The target is a DUF4160 domain-containing protein from Bacteroidota, possibly a single domain of it.

Target sequence: MPKLYEYFGLIFLFYSDDHDPMHLHVRHGDREGIVMLIIVEGNLVELRWRAKRGAAMLNEKEQREAEAFVRAMKSDIVAKWTAFYVEHKRIKPERITRRIK

Starting nanobody (VHH), numbered sequentially along the chain: EVQLVESGGGLVQPGGSLRLSCAASGRTSSIEVVGWFRQAPGQEREFVALIDIRDGYTDYSDSAKGRFTISRDNAKNTVYLQMNSLKPEDTGVYFCAADVRGLVGFNYWGQGTQVTVSS

Co-folded model of the target and the binder:
Amino acid sequence: MPKLYEYFGLIFLFYSDDHDPMHLHVRHGDREGIVMLIIVEGNLVELRWRAKRGAAMLNEKEQREAEAFVRAMKSDIVAKWTAFYVEHKRIKPERITRRIK
Amino acid sequence: EVQLVESGGGLVQPGGSLRLSCAASGRTSSIEVVGWFRQAPGQEREFVALIDIRDGYTDYSDSAKGRFTISRDNAKNTVYLQMNSLKPEDTGVYFCAADVRGLVGFNYWGQGTQVTVSS
């Protein structure tokens, strides 16, 4: 499963057997959540969290930080999703060392 | 290609109920998620509910939780939105939309069905 980003302890990834094009897994330690990107006409209109079976959910601070990151990186996330699931290309993980807002 | 047709809209009093239907045709095997959205005049389309056709997972907006239920009948290629305890603020055009394999986001849309909640 390809890692997309490392961001101040948050790890963002796709699962290789994941066929839901609308979501992204987010980990912090042993906590994990799934964030769904609701995209309409190229615009991100809403983020919705759901639980990952077998993992404790991210806490509220982690969810807020992850949401801010996802909103800022939306275009890059869509590009990585397309490269991985549609074009079957490898994804190189990015380590983000500056705070986004 | 995927075509979606909504039905079931109408005029209803506050506290009433409506059931919307979204019939899919065309390449329906490519549909992974169906969502309901609504739009009041002068506003952006608002997420209401979604269902993953494959495993039945559902999610709802905060305003829909507890009042609306999304469901599927895969044999009929149809998704339903049962709307109970309707309020004037639920008034708008309701659209169903499909998120299909290989594309990002909800890219196929119905024409919309009007829901009006007023006394």

All structures and binding outcomes here are computed predictions, with no experimental affinity data behind them.

G102V adds a branched side chain in the binder's CDR3, where glycine grazes the target's helical residues W81 and V86. Benchmarked against the starting design, the variant ranks about equally for predicted binding. Valine only brushes V86, so the extra bulk apparently finds little to grip. The starting design remains the current lead.

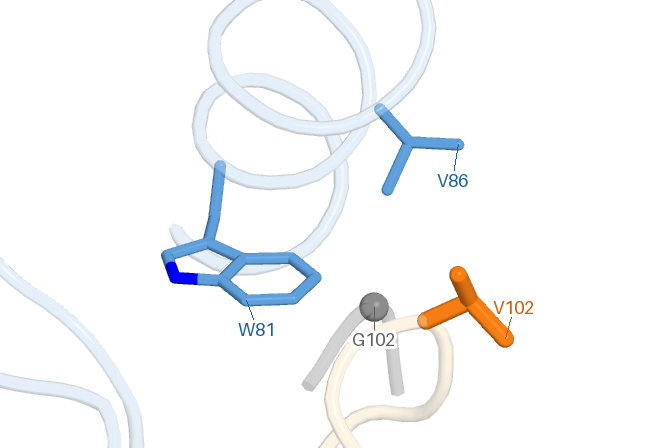
G102V beside target W81 and V86, with the old side chain gray, the new one orange and target residues blue. In every panel, a dashed line is a polar contact in that particular model; the description keeps to bonds found in a majority of the models.

Y57E+G105F changes a CDR2 tyrosine that rests on target M36 and R50, and a CDR3 glycine that lightly contacts target I39. For this pair, the model expects binding to fall sharply. No reliable bound arrangement emerges. Lost aromatic packing or crowding near I39 could be responsible, but this variant cannot separate them.

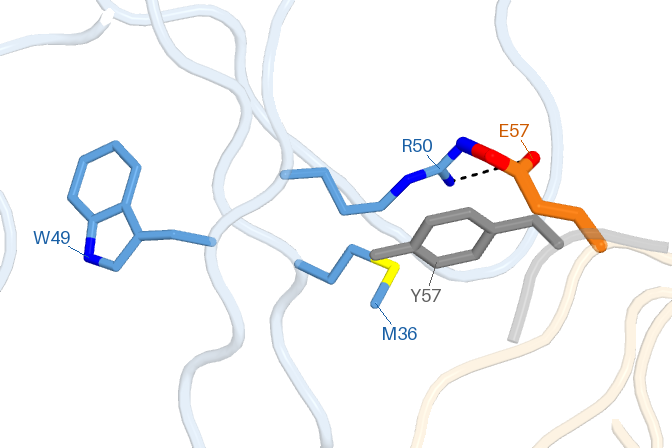
Y57E with target M36, W49 and R50.

Y57N+D99R replaces the same tyrosine over target M36 and R50, along with a CDR3 aspartate at the edge of target P21 and M22. With these mutations, the predicted association seems to deteriorate. R99 forms a salt bridge with target D20 and lies against M22, while N57 holds no lasting contact. The new charge pair may not repay the loss of the ring.

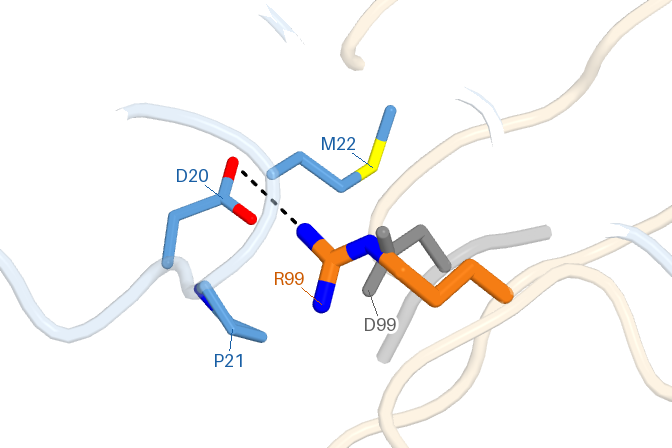
D99R with target D20, P21 and M22.

V33G+Y57D removes a CDR1 side chain that skims target D20 and swaps the tyrosine on M36 and R50 for an acid. Of the two, the current lead and this variant, neither is predicted to bind appreciably better. D57 forms a salt bridge with target R50, and G33 grazes P21. Binder E32 also settles against target D20, and binder D52 against P21. These gains may offset the missing tyrosine. The lead is unchanged.

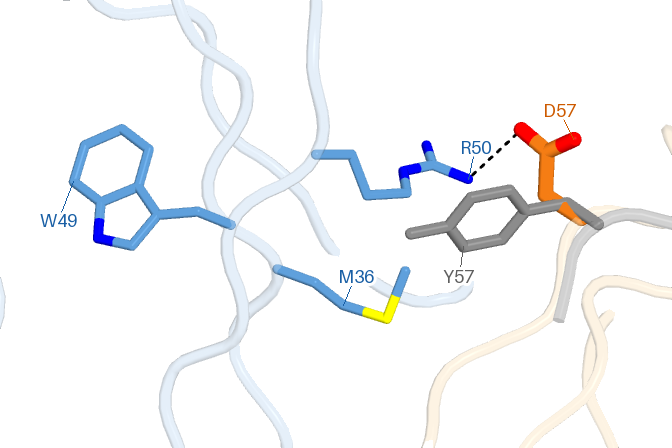
Y57D with target M36, W49 and R50.

V104D alters a CDR3 valine nestled against V78 and W81 on the target's helix. Benchmarked against the current lead, the variant ranks far lower for predicted binding. The model cannot place it with confidence. A carboxylate on this nonpolar patch would probably shed water without finding a compensating partner.

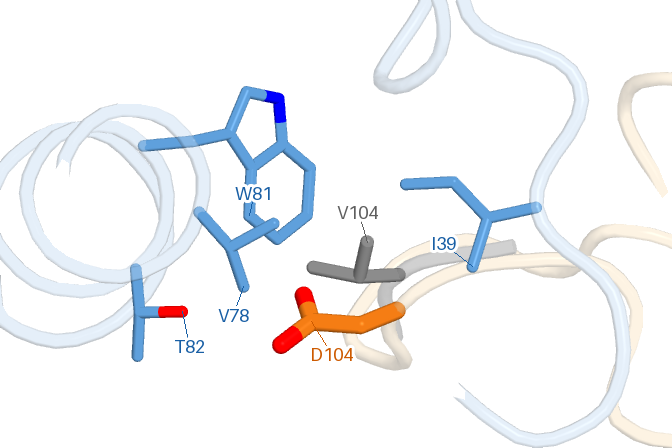
V104D overlaid on the earlier design's pose, with target I39, V78, W81 and T82.

L50W+Y57F enlarges a CDR2 leucine in slight contact with target M36 and I38, and removes the hydroxyl from the tyrosine on M36 and R50. The model expects binding to fall steeply, and it finds no dependable complex. Since phenylalanine preserves the ring, an oversized tryptophan is the more plausible cause, although neither mutation is tested alone.

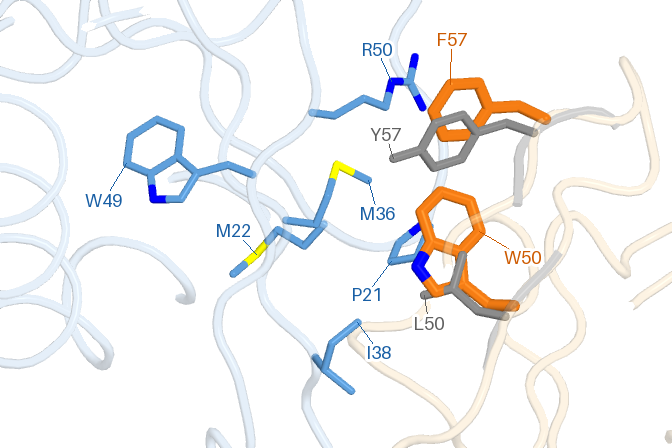
L50W+Y57F with target P21, M22, M36, I38 and R50.

L50F+D59R changes the leucine beside target M36 and I38, together with a CDR2 aspartate that lies on M36 and forms a salt bridge with target R48. The modelled association seems to deteriorate severely, leaving no trustworthy pose. Arginine would face R48 with a like charge, and phenylalanine may crowd the target's strands. Either could account for the result.

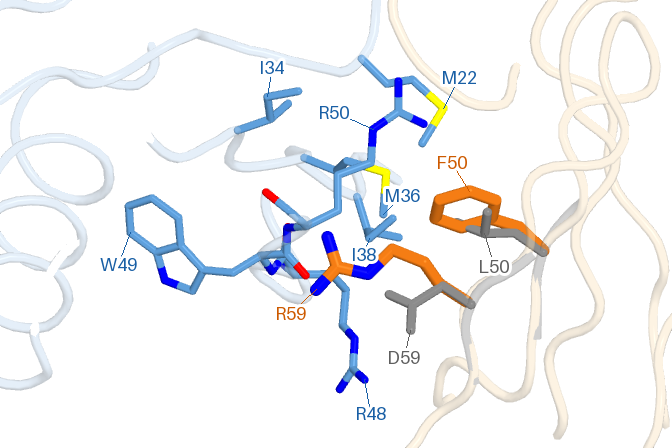
L50F+D59R overlaid on the earlier design's pose, with target M36, I38, R48 and R50.

G105Y places a ring at the CDR3 glycine that brushes target I39. Of the two, the current lead and this variant, the better predicted binder is the lead, by a wide margin. The variant has no well-defined docking. The site may lack room for a ring, or the loop may need glycine's backbone freedom. Either would also fit the earlier loss with Y57E+G105F.

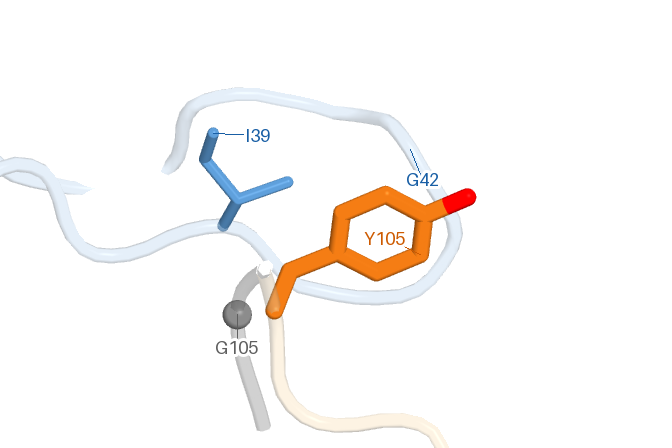
G105Y with target I39 and G42.

F106L changes a CDR3 phenylalanine that leans on target I38 and makes a backbone-to-backbone hydrogen bond with I39. Benchmarked against the current lead, the variant ranks about equally for predicted binding. Leucine keeps the hydrogen bond but gives up the packing on I38, which binder framework residue F47 now contacts. The ring therefore seems dispensable when the backbone pairing survives. The lead retains F106.

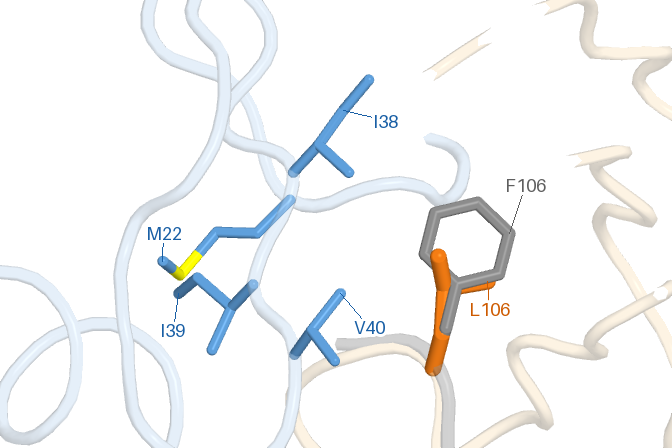
F106L with target M22, I38, I39 and V40.

G102P stiffens CDR3 at the glycine bordering target W81 and V86. For G102P, the model expects binding to hold. Proline touches the same residues just as lightly. Together with the valine result, this suggests a peripheral position that does not depend on glycine's flexibility. The mutation is not carried forward.

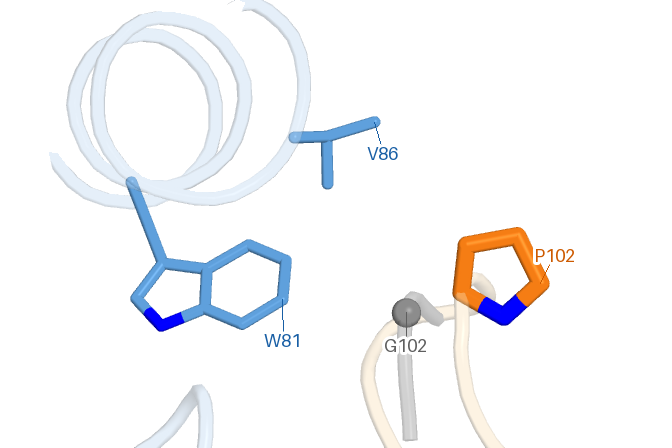
G102P with target W81 and V86.

R54I+F106N replaces a CDR2 arginine that lies against target H19 and hydrogen bonds to its backbone, plus the phenylalanine at target I38 and I39. With this pair, the predicted association seems to deteriorate greatly, and no credible pose remains. Isoleucine cannot donate the side-chain hydrogen bond, and asparagine puts a polar group beside nonpolar I38. Their separate effects are unknown.

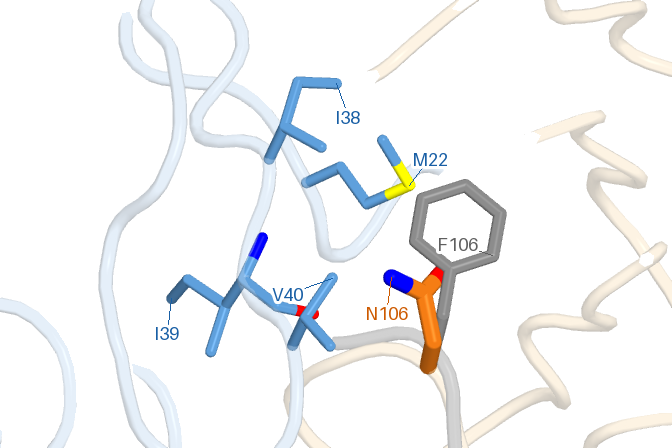
F106N overlaid on the earlier design's pose, with target M22, I38, I39 and V40.

L50E+R54K introduces an acid at the leucine next to target M36 and I38, and substitutes lysine for the arginine on H19. Of the two, the current lead and this variant, the lead is predicted to be much the better binder. The variant's placement is uncertain. Glutamate would bring charge to a hydrophobic surface, while lysine keeps the positive charge but changes its reach and hydrogen bonding.

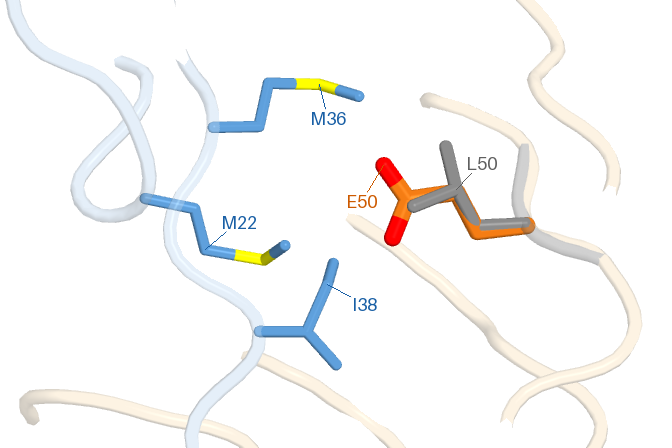
L50E overlaid on the earlier design's pose, with target M22, M36 and I38.

L50S+R54T puts small hydroxyl side chains at the same sites, facing target M36 and I38 and target H19, respectively. Benchmarked against the current lead, the variant ranks far lower for predicted binding. No convincing complex forms in the model. Serine could leave a gap over the nonpolar strands, and threonine removes a positive charge near an acidic target loop. Both may contribute.

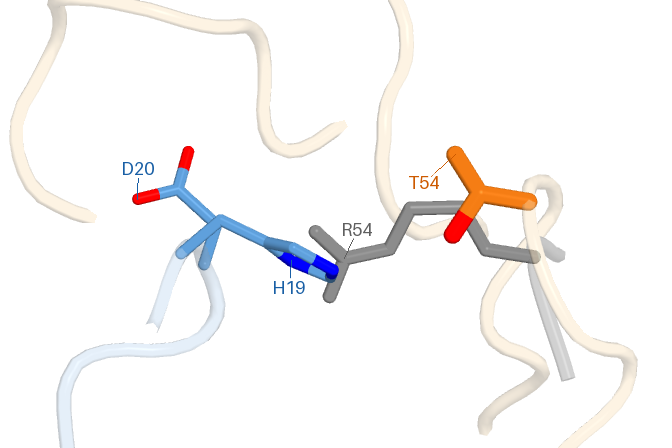
R54T with target H19 and D20.

R54K alone changes the arginine that rests on target H19 and bonds to its backbone. For R54K, the model expects binding to rise, and the variant becomes the current lead. Lysine loses the hydrogen bond and only grazes H19, so the contacts do not explain the gain. The result does point to L50E as the likely source of the loss in L50E+R54K.

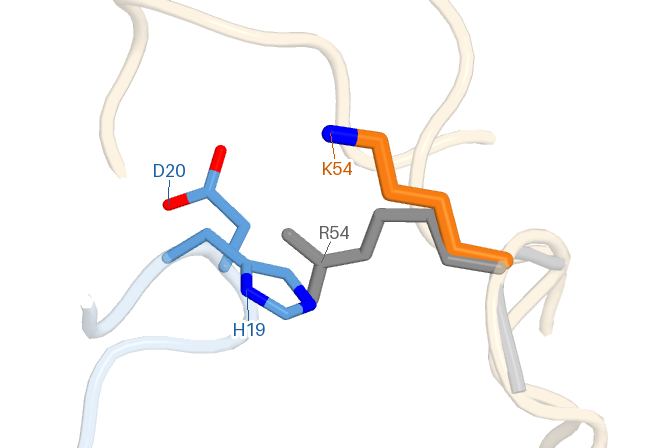
R54K with target H19 and D20.

D99S neutralizes a CDR3 aspartate that, in the new lead, presses against the like-charged target D20. With D99S, the predicted association seems to hold. Serine lightly touches D20 and P21. Binder L50 gains packing on target M36, but binder D59 loses it, and binder D62 loses a salt bridge with target R48. Relief of repulsion may be balanced by these shifts. D99 stays in the lead.

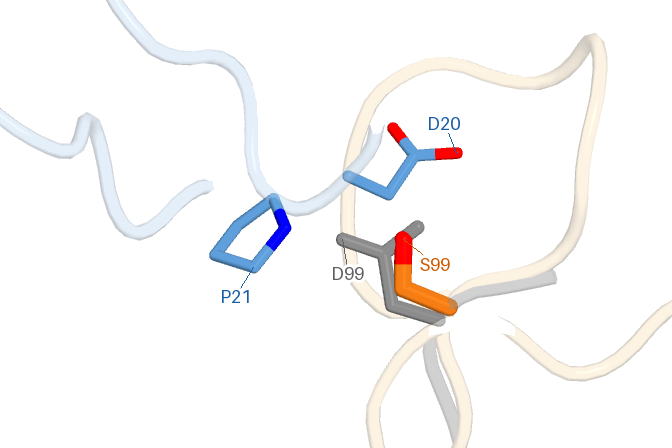
D99S with target D20 and P21.

D52E lengthens a CDR2 acid that hydrogen bonds to target H19 in the current lead. Of the two, the lead and this variant, the better predicted binder is the variant. Glutamate trades the H19 bond for packing on target P21 and a salt bridge with R50. The extra methylene probably brings the charge within reach of that arginine. D52E joins R54K in the lead.

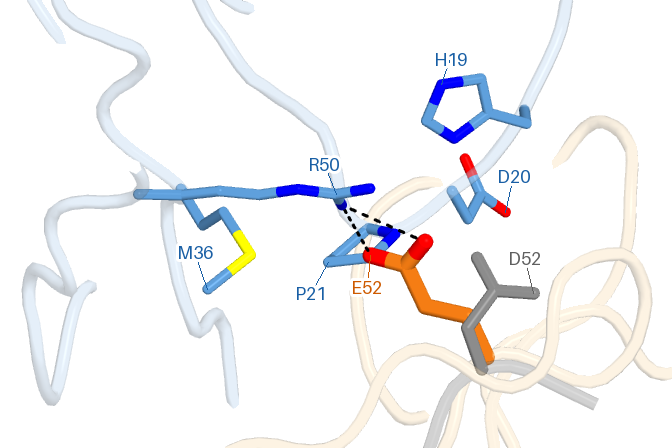
D52E with target H19, D20, P21, M36 and R50.

E32L+I53M changes a CDR1 glutamate lying against the like-charged target D20, and a CDR2 isoleucine with no persistent target contact. Benchmarked against the current lead, the variant ranks higher for predicted binding, and both mutations are kept. L32 settles on target H19 and P21, while M53 makes no lasting contact. Binder V33 and L50 gain packing on target M36 as binder Y57 and D59 lose it. V33 also leaves target D20, and binder F47 reaches I38. Exchanging repulsion for nonpolar contact at position 32 is a plausible explanation, though I53M may contribute indirectly.

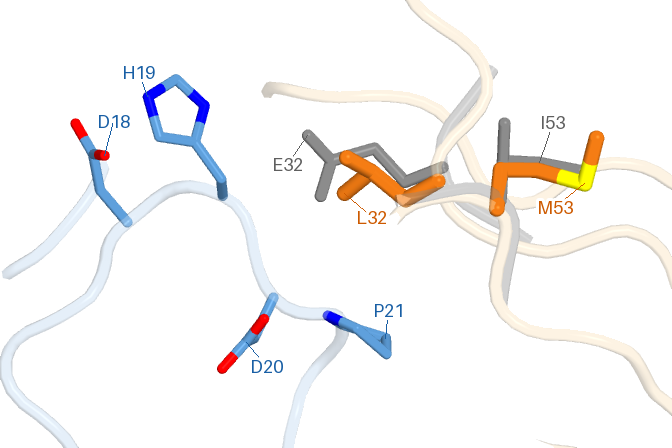
E32L+I53M with target D18, H19, D20 and P21.

The best design overall carries E32L+D52E+I53M+R54K. It is predicted to bind far better than the starting design, with a confidently modelled interface.

Final sequence: EVQLVESGGGLVQPGGSLRLSCAASGRTSSILVVGWFRQAPGQEREFVALIEMKDGYTDYSDSAKGRFTISRDNAKNTVYLQMNSLKPEDTGVYFCAADVRGLVGFNYWGQGTQVTVSS

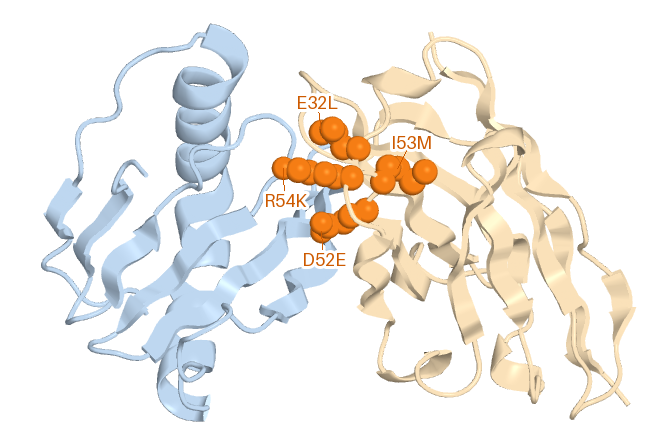
The final complex, with the target pale blue, the binder pale orange and side chains that differ from the start as orange spheres.

For this target, the predictions favor nonpolar coverage of its strands and helix. Binder V33, F37, F47, L50, F106 and W109 together cover target M36, I38 and V40, while V104 meets V78 and W81. Position 106 pairs its backbone with target I39 and accepts either phenylalanine or leucine.

Around this core, the predictions favor complementary charges. Binder E52 pairs with target R50 and hydrogen bonds to H23, and binder D59 pairs with R48. Binder Y57 rests on R50, although aspartate is tolerated there alongside V33G. At the target's acidic loop, the preferred combination is a nonpolar binder residue at 32, against H19 and P21, and lysine at 54, which in the final model forms salt bridges with D17 and D20.

The predictions argue against an acid at binder position 104 and a large ring at 105. They also favor keeping leucine at 50, since every aromatic, acidic or small polar replacement scores poorly, though always with a second mutation present. Reversing the charge at 59 and placing asparagine at 57 or 106 are suspect with the same caveat. Valine or proline at 102 and serine at 99 are tolerated but bring no clear predicted gain.